# Nanobody substitutions against a Deefgea cupredoxin family protein

The starting design is a nanobody that sits across a helix and a neighbouring strand of its target, a cupredoxin family protein from Deefgea.

Target sequence: MLTKLSKLVLAFSGLVVSTCVWSSGSHHAHDPMGEPAKTTTRTISIRMSDTMRYTPNVIQIKRGEAVTLAFKNEGQLKHEAVLGQLDELKKHAELMKMHPDMEHDDPKSISAKAGETALMKWKFTKAGTFYIACLKPGHFEAGMRAQIVVK

Starting nanobody: QVQLVESGGGLVQAGGSLRLSCAASESILSFDFVGWFRQAPGPEREFVATIYSSSGSKYYRNSVKGRFTISRDNAKNTVYLQMNNMKPEDTAVYYCAALLLIEGPNPYFIYYWGQGTQVTVSS

Computed backbone of the complex, before any changes:
Amino acid sequence: MLTKLSKLVLAFSGLVVSTCVWSSGSHHAHDPMGEPAKTTTRTISIRMSDTMRYTPNVIQIKRGEAVTLAFKNEGQLKHEAVLGQLDELKKHAELMKMHPDMEHDDPKSISAKAGETALMKWKFTKAGTFYIACLKPGHFEAGMRAQIVVK
Amino acid sequence: QVQLVESGGGLVQAGGSLRLSCAASESILSFDFVGWFRQAPGPEREFVATIYSSSGSKYYRNSVKGRFTISRDNAKNTVYLQMNNMKPEDTAVYYCAALLLIEGPNPYFIYYWGQGTQVTVSS
Repeated sequence: MLTKLSKLVLAFSGLVVSTCVWSSGSHHAHDPMGEPAKTTTRTISIRMSDTMRYTPNVIQIKRGEAVTLAFKNEGQLKHEAVLGQLDELKKHAELMKMHPDMEHDDPKSISAKAGETALMKWKFTKAGTFYIACLKPGHFEAGMRAQIVVK
Repeated sequence: QVQLVESGGGLVQAGGSLRLSCAASESILSFDFVGWFRQAPGPEREFVATIYSSSGSKYYRNSVKGRFTISRDNAKNTVYLQMNNMKPEDTAVYYCAALLLIEGPNPYFIYYWGQGTQVTVSS
């Protein structure tokens, strides 16, 4: 009688830990561009320079396509690529000027040291014109933006 | 009109964890950013972490990246800060904040602040 009750108590405590993990993914349901991808069908190479440029600065993607964006930093400065709508990136660039110690920690951003290649894997589920930008203070205003056109 | 109420502050030993909560009196999606700032003894509040309300993108101060996690529950109008591996340097009053960008020739933010909650990390 007592041995069955003690085994039930151990099984119950294990169940509580697993319920906390599934709640962290809710922000992806509101993303106007798509969702993170684990597997992708094509790689698009994008060069980043200390002249505050992405090359190419216009990227064509088909709606529903999951791609790897490979950002090669060819300069000496650290650079970022943050995926977003233009309004968000503009507001975020203003915030970065006020608080320059900010860094991003989500699947829509990467940073790359000099010579480094950093990867962003994203499935674009919504048609539209979106952007990538470097939000290091001043880089957005200097023109470090590229269009992502999803049709 | 906007009220932000922090909770979860307290005393913790170095290496320990705390979780802060911030309940907002209105939808946190009505602001551009929601997040956390802190003030140690000294004149300035420093940025800790924010979420861009529309997309949920998260931004951290360099010194807390990898140790702190910001999150939210939009249905509860609540923002959280999970603070792990805490250091004596994290000792501060932590403030919840909601931010609106006022656009124009000279853009600026309106900051809506909570009352603050003390966090103390003993060595």

Numbering runs sequentially along each chain, without an antibody scheme. The binder's CDR1 and CDR3 loops cover the target helix around K91, E94 and L95. CDR2 and the adjoining framework make backbone hydrogen bonds to target D101, E103 and D105, while binder F37, F47 and Y111 surround target H99. All structures and outcomes here are computer predictions, with nothing measured in a laboratory.

## Y52D/F109P/Y111F

Binder Y52 in CDR2 rests on target E88, while in CDR3, F109 covers target E94, L95 and M98, and Y111 hydrogen-bonds to target H99. What does Y52D/F109P/Y111F do?

The step is predicted to be strongly deleterious and is dropped. No reliable pose emerges. Lost aromatic packing, a proline-constrained loop or the missing hydrogen bond could each contribute.

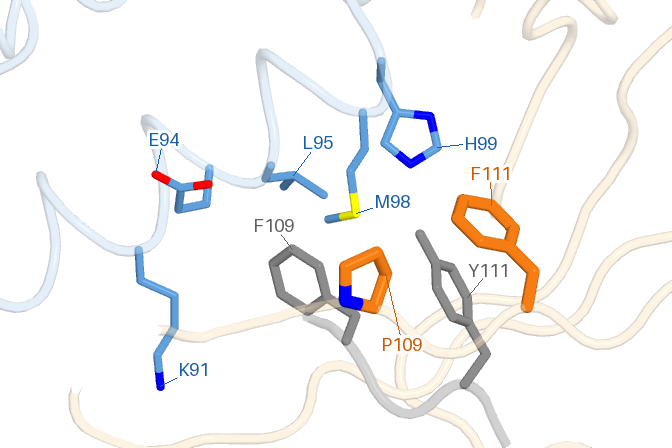
F109P and Y111F near target K91, E94, L95, M98 and H99, with old side chains gray, new ones orange and target residues blue. Here and below, any dashes link polar atoms that lie close in one sampled model; the discussion ignores those that don't recur across predictions.

## D32Y

In CDR1, D32 forms a salt bridge with target K91. How does D32Y fare?

This variant is predicted to bind much more weakly, with no dependable placement, so D32 stays. Tyrosine is bulky and uncharged, and probably cannot make up for the lost charge pair.

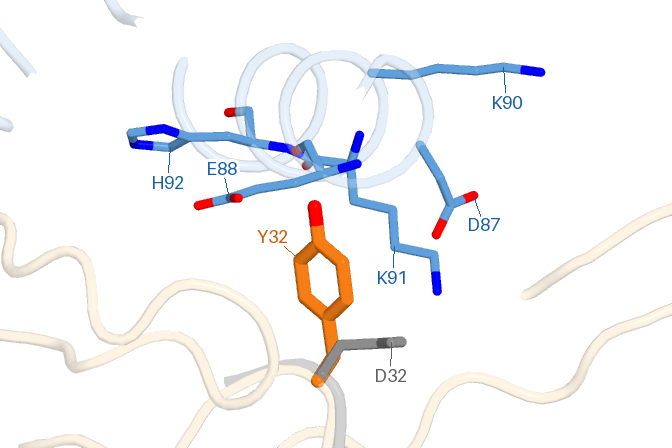
D32Y laid onto the earlier pose, near target D87, E88, K90, K91 and H92.

## G56S/S57N/Y59L

In CDR2, G56 grazes target H27, and S57 hydrogen-bonds to target E88 and K108. Binder Y59 hydrogen-bonds to target E88 and H92 and lies against H92, M102 and H104. What follows from G56S/S57N/Y59L?

The combination is predicted to be neutral and is not kept. S56 hydrogen-bonds to target D31, N57 does so to target D106 and K108, and L59 touches target H92, L95, M96, M102 and H104. These gains may offset the lost bonds.

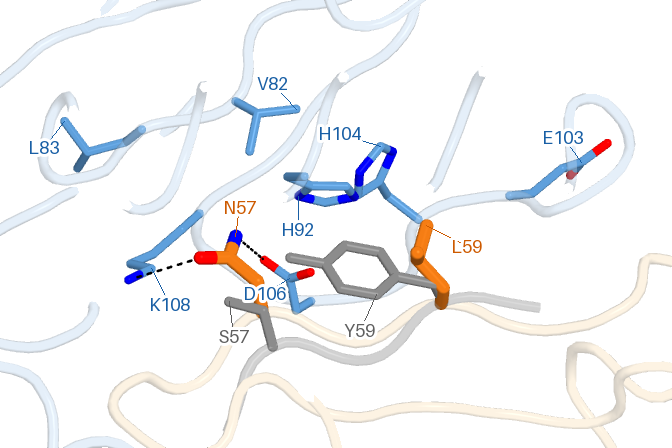
Y59L and S57N with target V82, H92, H104, D106 and K108.

## Y111F

What happens when Y111F alone removes the CDR3 hydroxyl that bonds to target H99?

Much weaker binding is predicted, and the pose becomes uncertain. The ring is preserved, so the hydroxyl appears important, and Y111 stays. This substitution could account for the first step's result, though its companions there are not cleared.

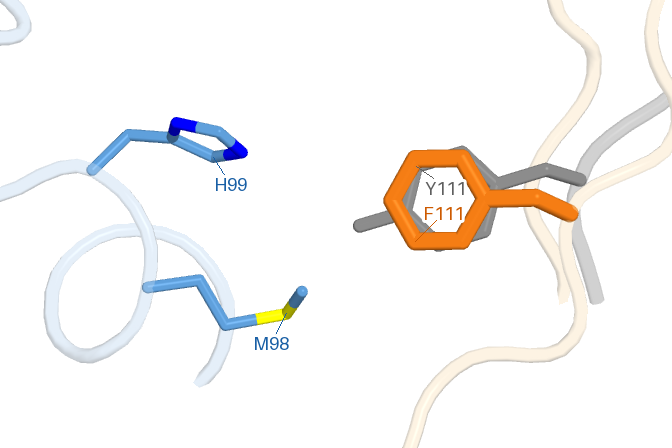
Y111F beside target M98 and H99.

## T50I

T50 in CDR2 only brushes target L95. What is the effect of T50I?

The prediction is neutral, and T50 remains. Isoleucine settles against target L95, but the binder shifts and its N62 loses a backbone hydrogen bond to target D101, perhaps cancelling the hydrophobic gain.

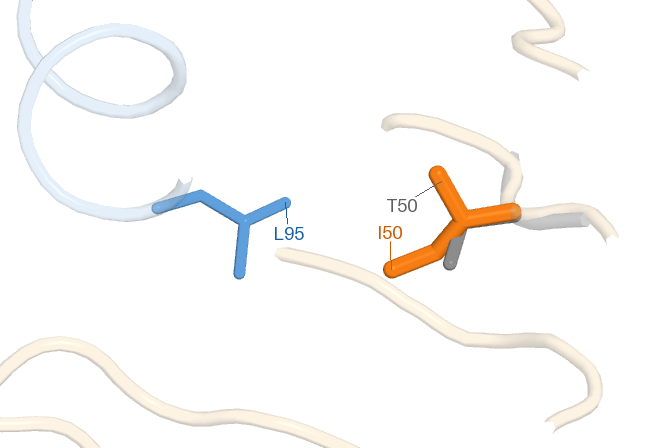
T50I near target L95, with the old binder laid onto the new pose.

## F33R

F33 in CDR1 lies against target K91, H92 and L95. How does the design respond to F33R?

The substitution is predicted to be highly deleterious and is discarded. There is no trustworthy pose to inspect, but a long, positive side chain beside target K91 plausibly causes repulsion.

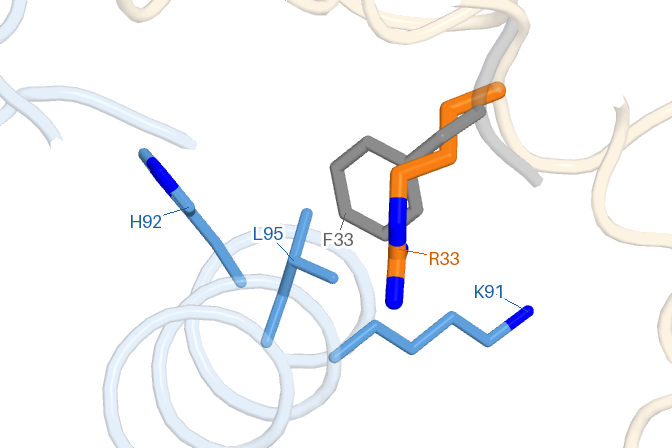
F33R laid onto the earlier pose, beside target K91, H92 and L95.

## Y59F

In CDR2, Y59 offers its hydroxyl to target E88 and H92, and its ring to H92, M102 and H104. What does Y59F change?

Predicted binding is about the same, so the working design keeps Y59. The ring contacts persist, while binder K65 trades packing against target E103 for a hydrogen bond to the target H104 backbone. This hydroxyl seems dispensable.

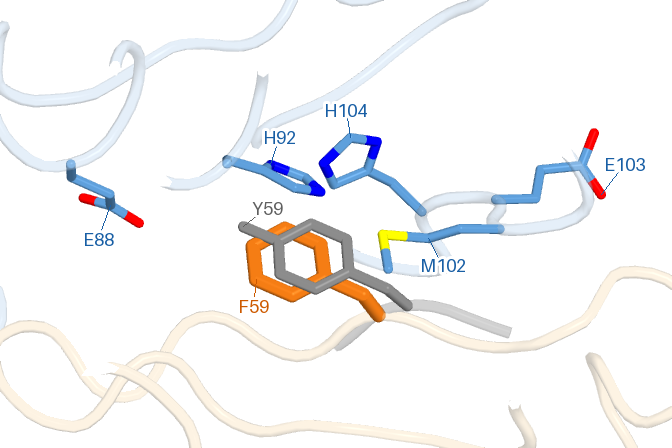
Y59F among target E88, H92, M102, E103 and H104.

## S55E

S55 in CDR2 hydrogen-bonds to target E88 and K108. What comes of S55E?

It is predicted to be neutral and is left out. Glutamate touches target P32 but approaches the similarly negative E88. Binder N62 gains a hydrogen bond to target E103, and binder F109 leaves target M98. The changes may roughly balance.

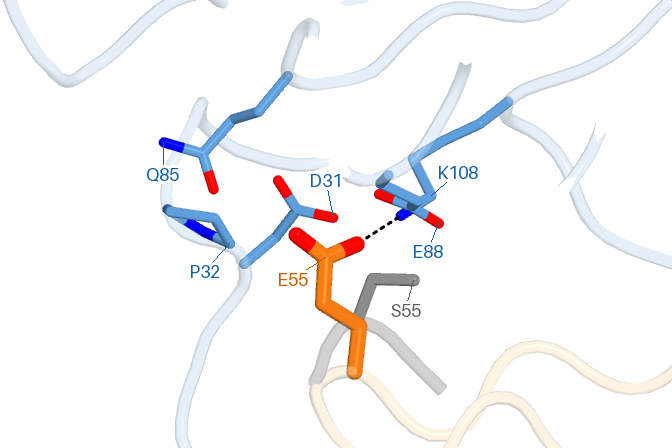
S55E with target D31, P32, Q85, E88 and K108.

## D32Q/F33Y/L101V

Three binder residues share target K91: D32 forms the salt bridge, F33 also touches target H92 and L95, and L101 in CDR3 also touches target E94. How does D32Q/F33Y/L101V turn out?

The variant is predicted to bind far more weakly, cannot be placed reliably and is dropped. Given D32Y, the lost salt bridge is a reasonable suspect, although this step does not isolate it.

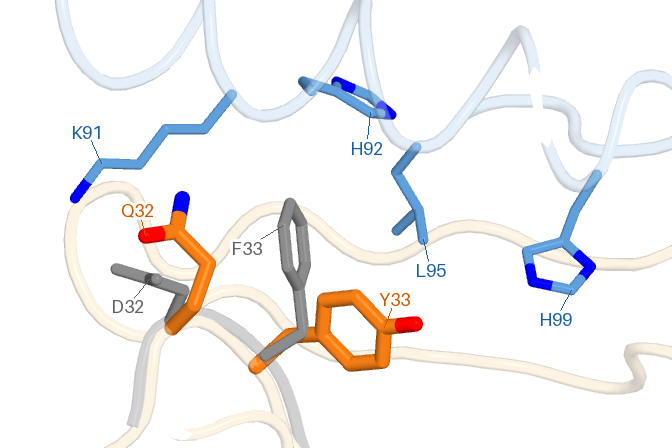
F33Y and D32Q laid onto the earlier pose, near target K91, H92, L95 and H99.

## Y111L

What if Y111L puts leucine where the CDR3 tyrosine hydrogen-bonds to target H99?

A strongly deleterious effect is predicted, without a convincing pose, and Y111 is retained. Neither leucine nor phenylalanine can supply that bond, suggesting that hydrophobic bulk is insufficient here.

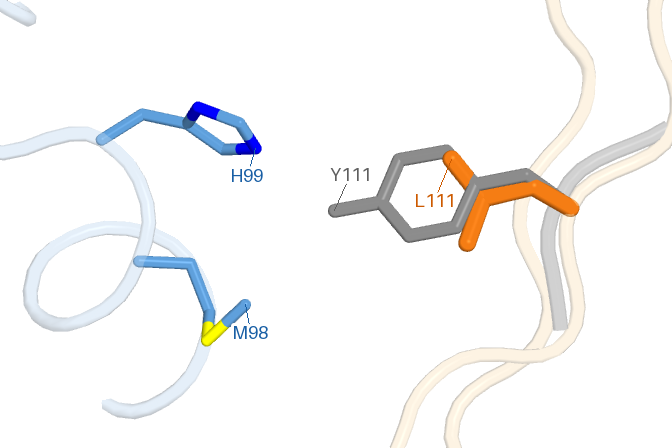
Y111L laid onto the earlier pose, beside target M98 and H99.

## F33Y/S57L/L101Y

Binder F33 contacts target K91, H92 and L95, binder S57 hydrogen-bonds to target E88 and K108, and binder L101 leans on target K91 and E94. What does F33Y/S57L/L101Y, one substitution per CDR, produce?

The step is predicted to be beneficial and gives the new working design. In a shifted pose, Y33 hydrogen-bonds to the backbone and side chain of target H92 while touching L95. L57 rests on target D106 and K108, Y101 covers target K91 and E94, and F109 loses target M98. New bonds and broader packing may both help, but no single substitution can be credited.

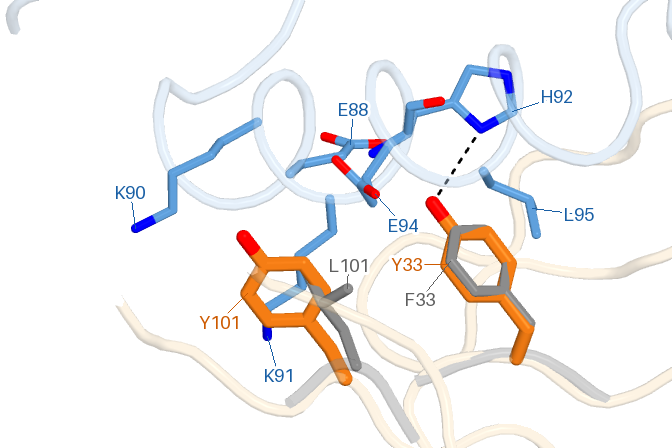
F33Y and L101Y near target K91, H92, E94 and L95, with the old binder laid onto the new pose.

## Y59A

Binder Y59 now lies against target H92, M102 and H104 without its earlier hydrogen bonds. What happens when Y59A removes the ring?

The variant is predicted to bind more tightly and is carried forward. Alanine still touches target M102 and H104. The pose moves again: binder L57 reaches target V82 and H104, and binder K58 regains a backbone hydrogen bond to target D106. A small side chain probably lets CDR2 settle closer to the strand.

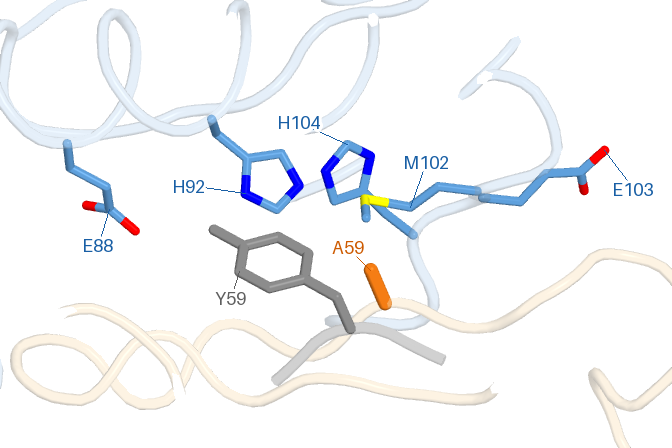
Y59A among target E88, H92, M102, E103 and H104.

## K58R

K58 in CDR2 hydrogen-bonds through its backbone to target D105 and D106. How does K58R compare?

It is predicted to be neutral, and K58 stays. Both bonds survive, presumably because they do not involve the side chain.

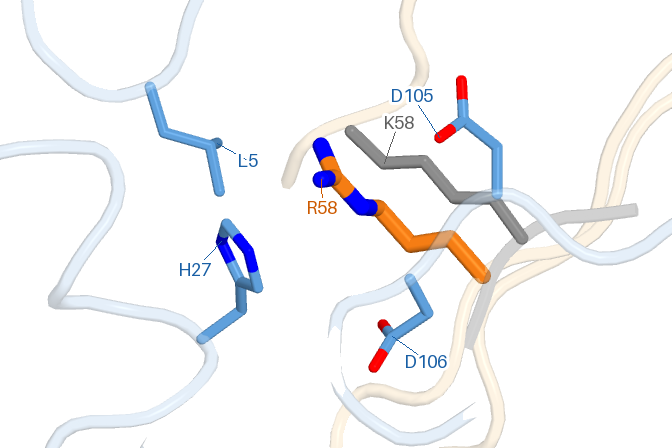
K58R with target L5, H27, D105 and D106.

## Y33D

Y33 in CDR1 hydrogen-bonds to target H92 and presses against H92 and L95. Where does Y33D lead?

Tighter binding is predicted, and D33 joins the working design. Aspartate still touches and hydrogen-bonds to target H92 but leaves L95. Binder Y52 loses target K91 and gains a hydrogen bond to target H104, while the backbones of binder S54 and S55 bond to target E88. The shorter side chain may let CDR2 adjust, and its charge may suit nearby target K91, consistent with the F33R result.

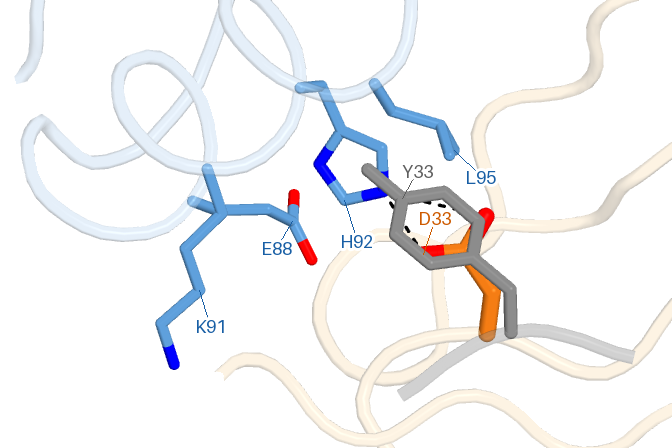
Y33D beside target E88, K91, H92 and L95.

## E103D

The binder's E103, in CDR3, now forms a salt bridge with target K90. What does shortening it with E103D do?

Predicted binding hardly changes, so glutamate remains. Aspartate makes the same salt bridge, suggesting that either length can reach.

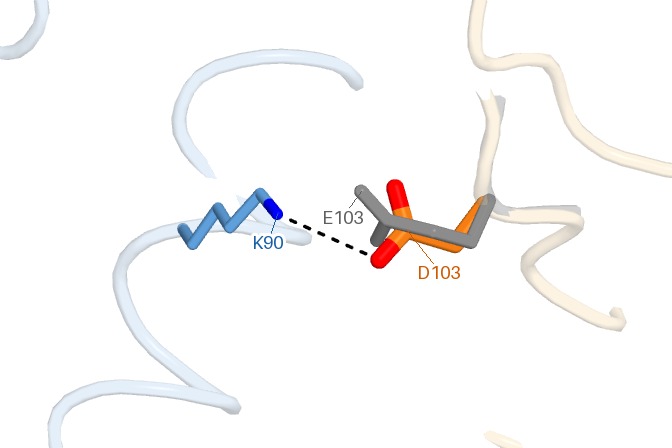
Binder E103D near target K90, with the old binder laid onto the new pose.

## S54N

The backbone of S54 in CDR2 hydrogen-bonds to target E88. What results from S54N?

The substitution is predicted to be neutral and is not adopted. Asparagine preserves the backbone bond, which likely explains the tolerance.

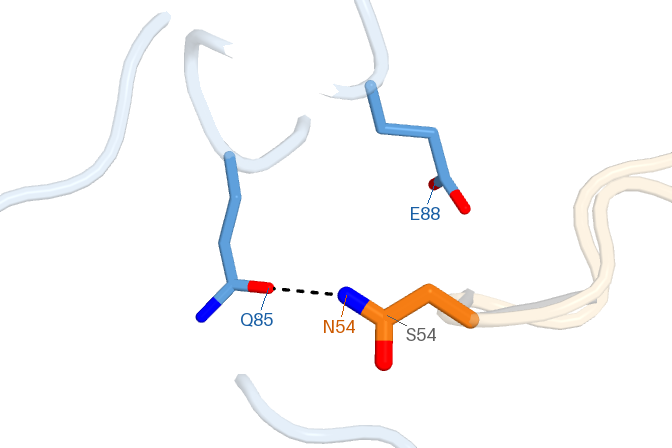
S54N beside target Q85 and E88.

## F33D/S57L/Y59A/L101Y

The best design overall carries these four substitutions. It has a confidently modelled interface and is predicted to bind much more tightly than the start.

Final nanobody: QVQLVESGGGLVQAGGSLRLSCAASESILSFDDVGWFRQAPGPEREFVATIYSSSGLKAYRNSVKGRFTISRDNAKNTVYLQMNNMKPEDTAVYYCAALLYIEGPNPYFIYYWGQGTQVTVSS

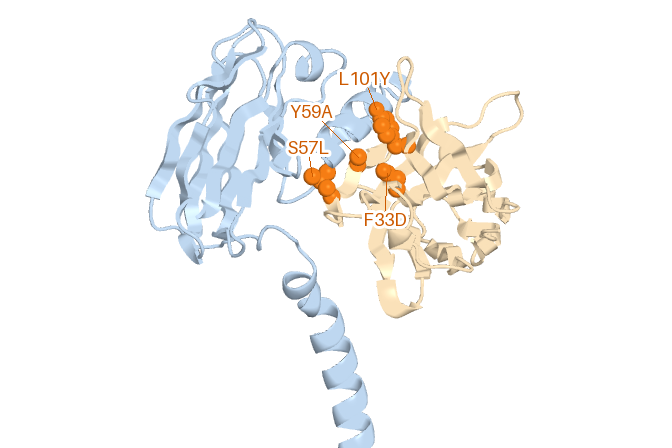
The whole final complex, with the target pale blue, the binder pale orange and side chains that differ from the start as orange spheres.

What does this target want from a binder?

Along the target helix, the predictions favor acidic partners: binder D32 for target K91, D33 for target H92, and either acid at binder 103 for target K90. Aromatic binder residues Y101 and F109 cover the helix around target K91 and E94. For target H99, they favor the hydrogen-bonding tyrosine at binder 111, alongside framework F37 and F47.

Along the target strand, they favor a close approach, with backbone bonds from binder 58, 60 and 62 and a small side chain at 59. Binder L57 adds packing, while binder R61 and K65 form salt bridges with target D101 and E103. Binder 54 and 58, which bond through their backbones, tolerate conservative substitutions.

The predictions argue against arginine at binder 33, giving up the acid at 32, and replacing Y111 with a purely hydrophobic residue.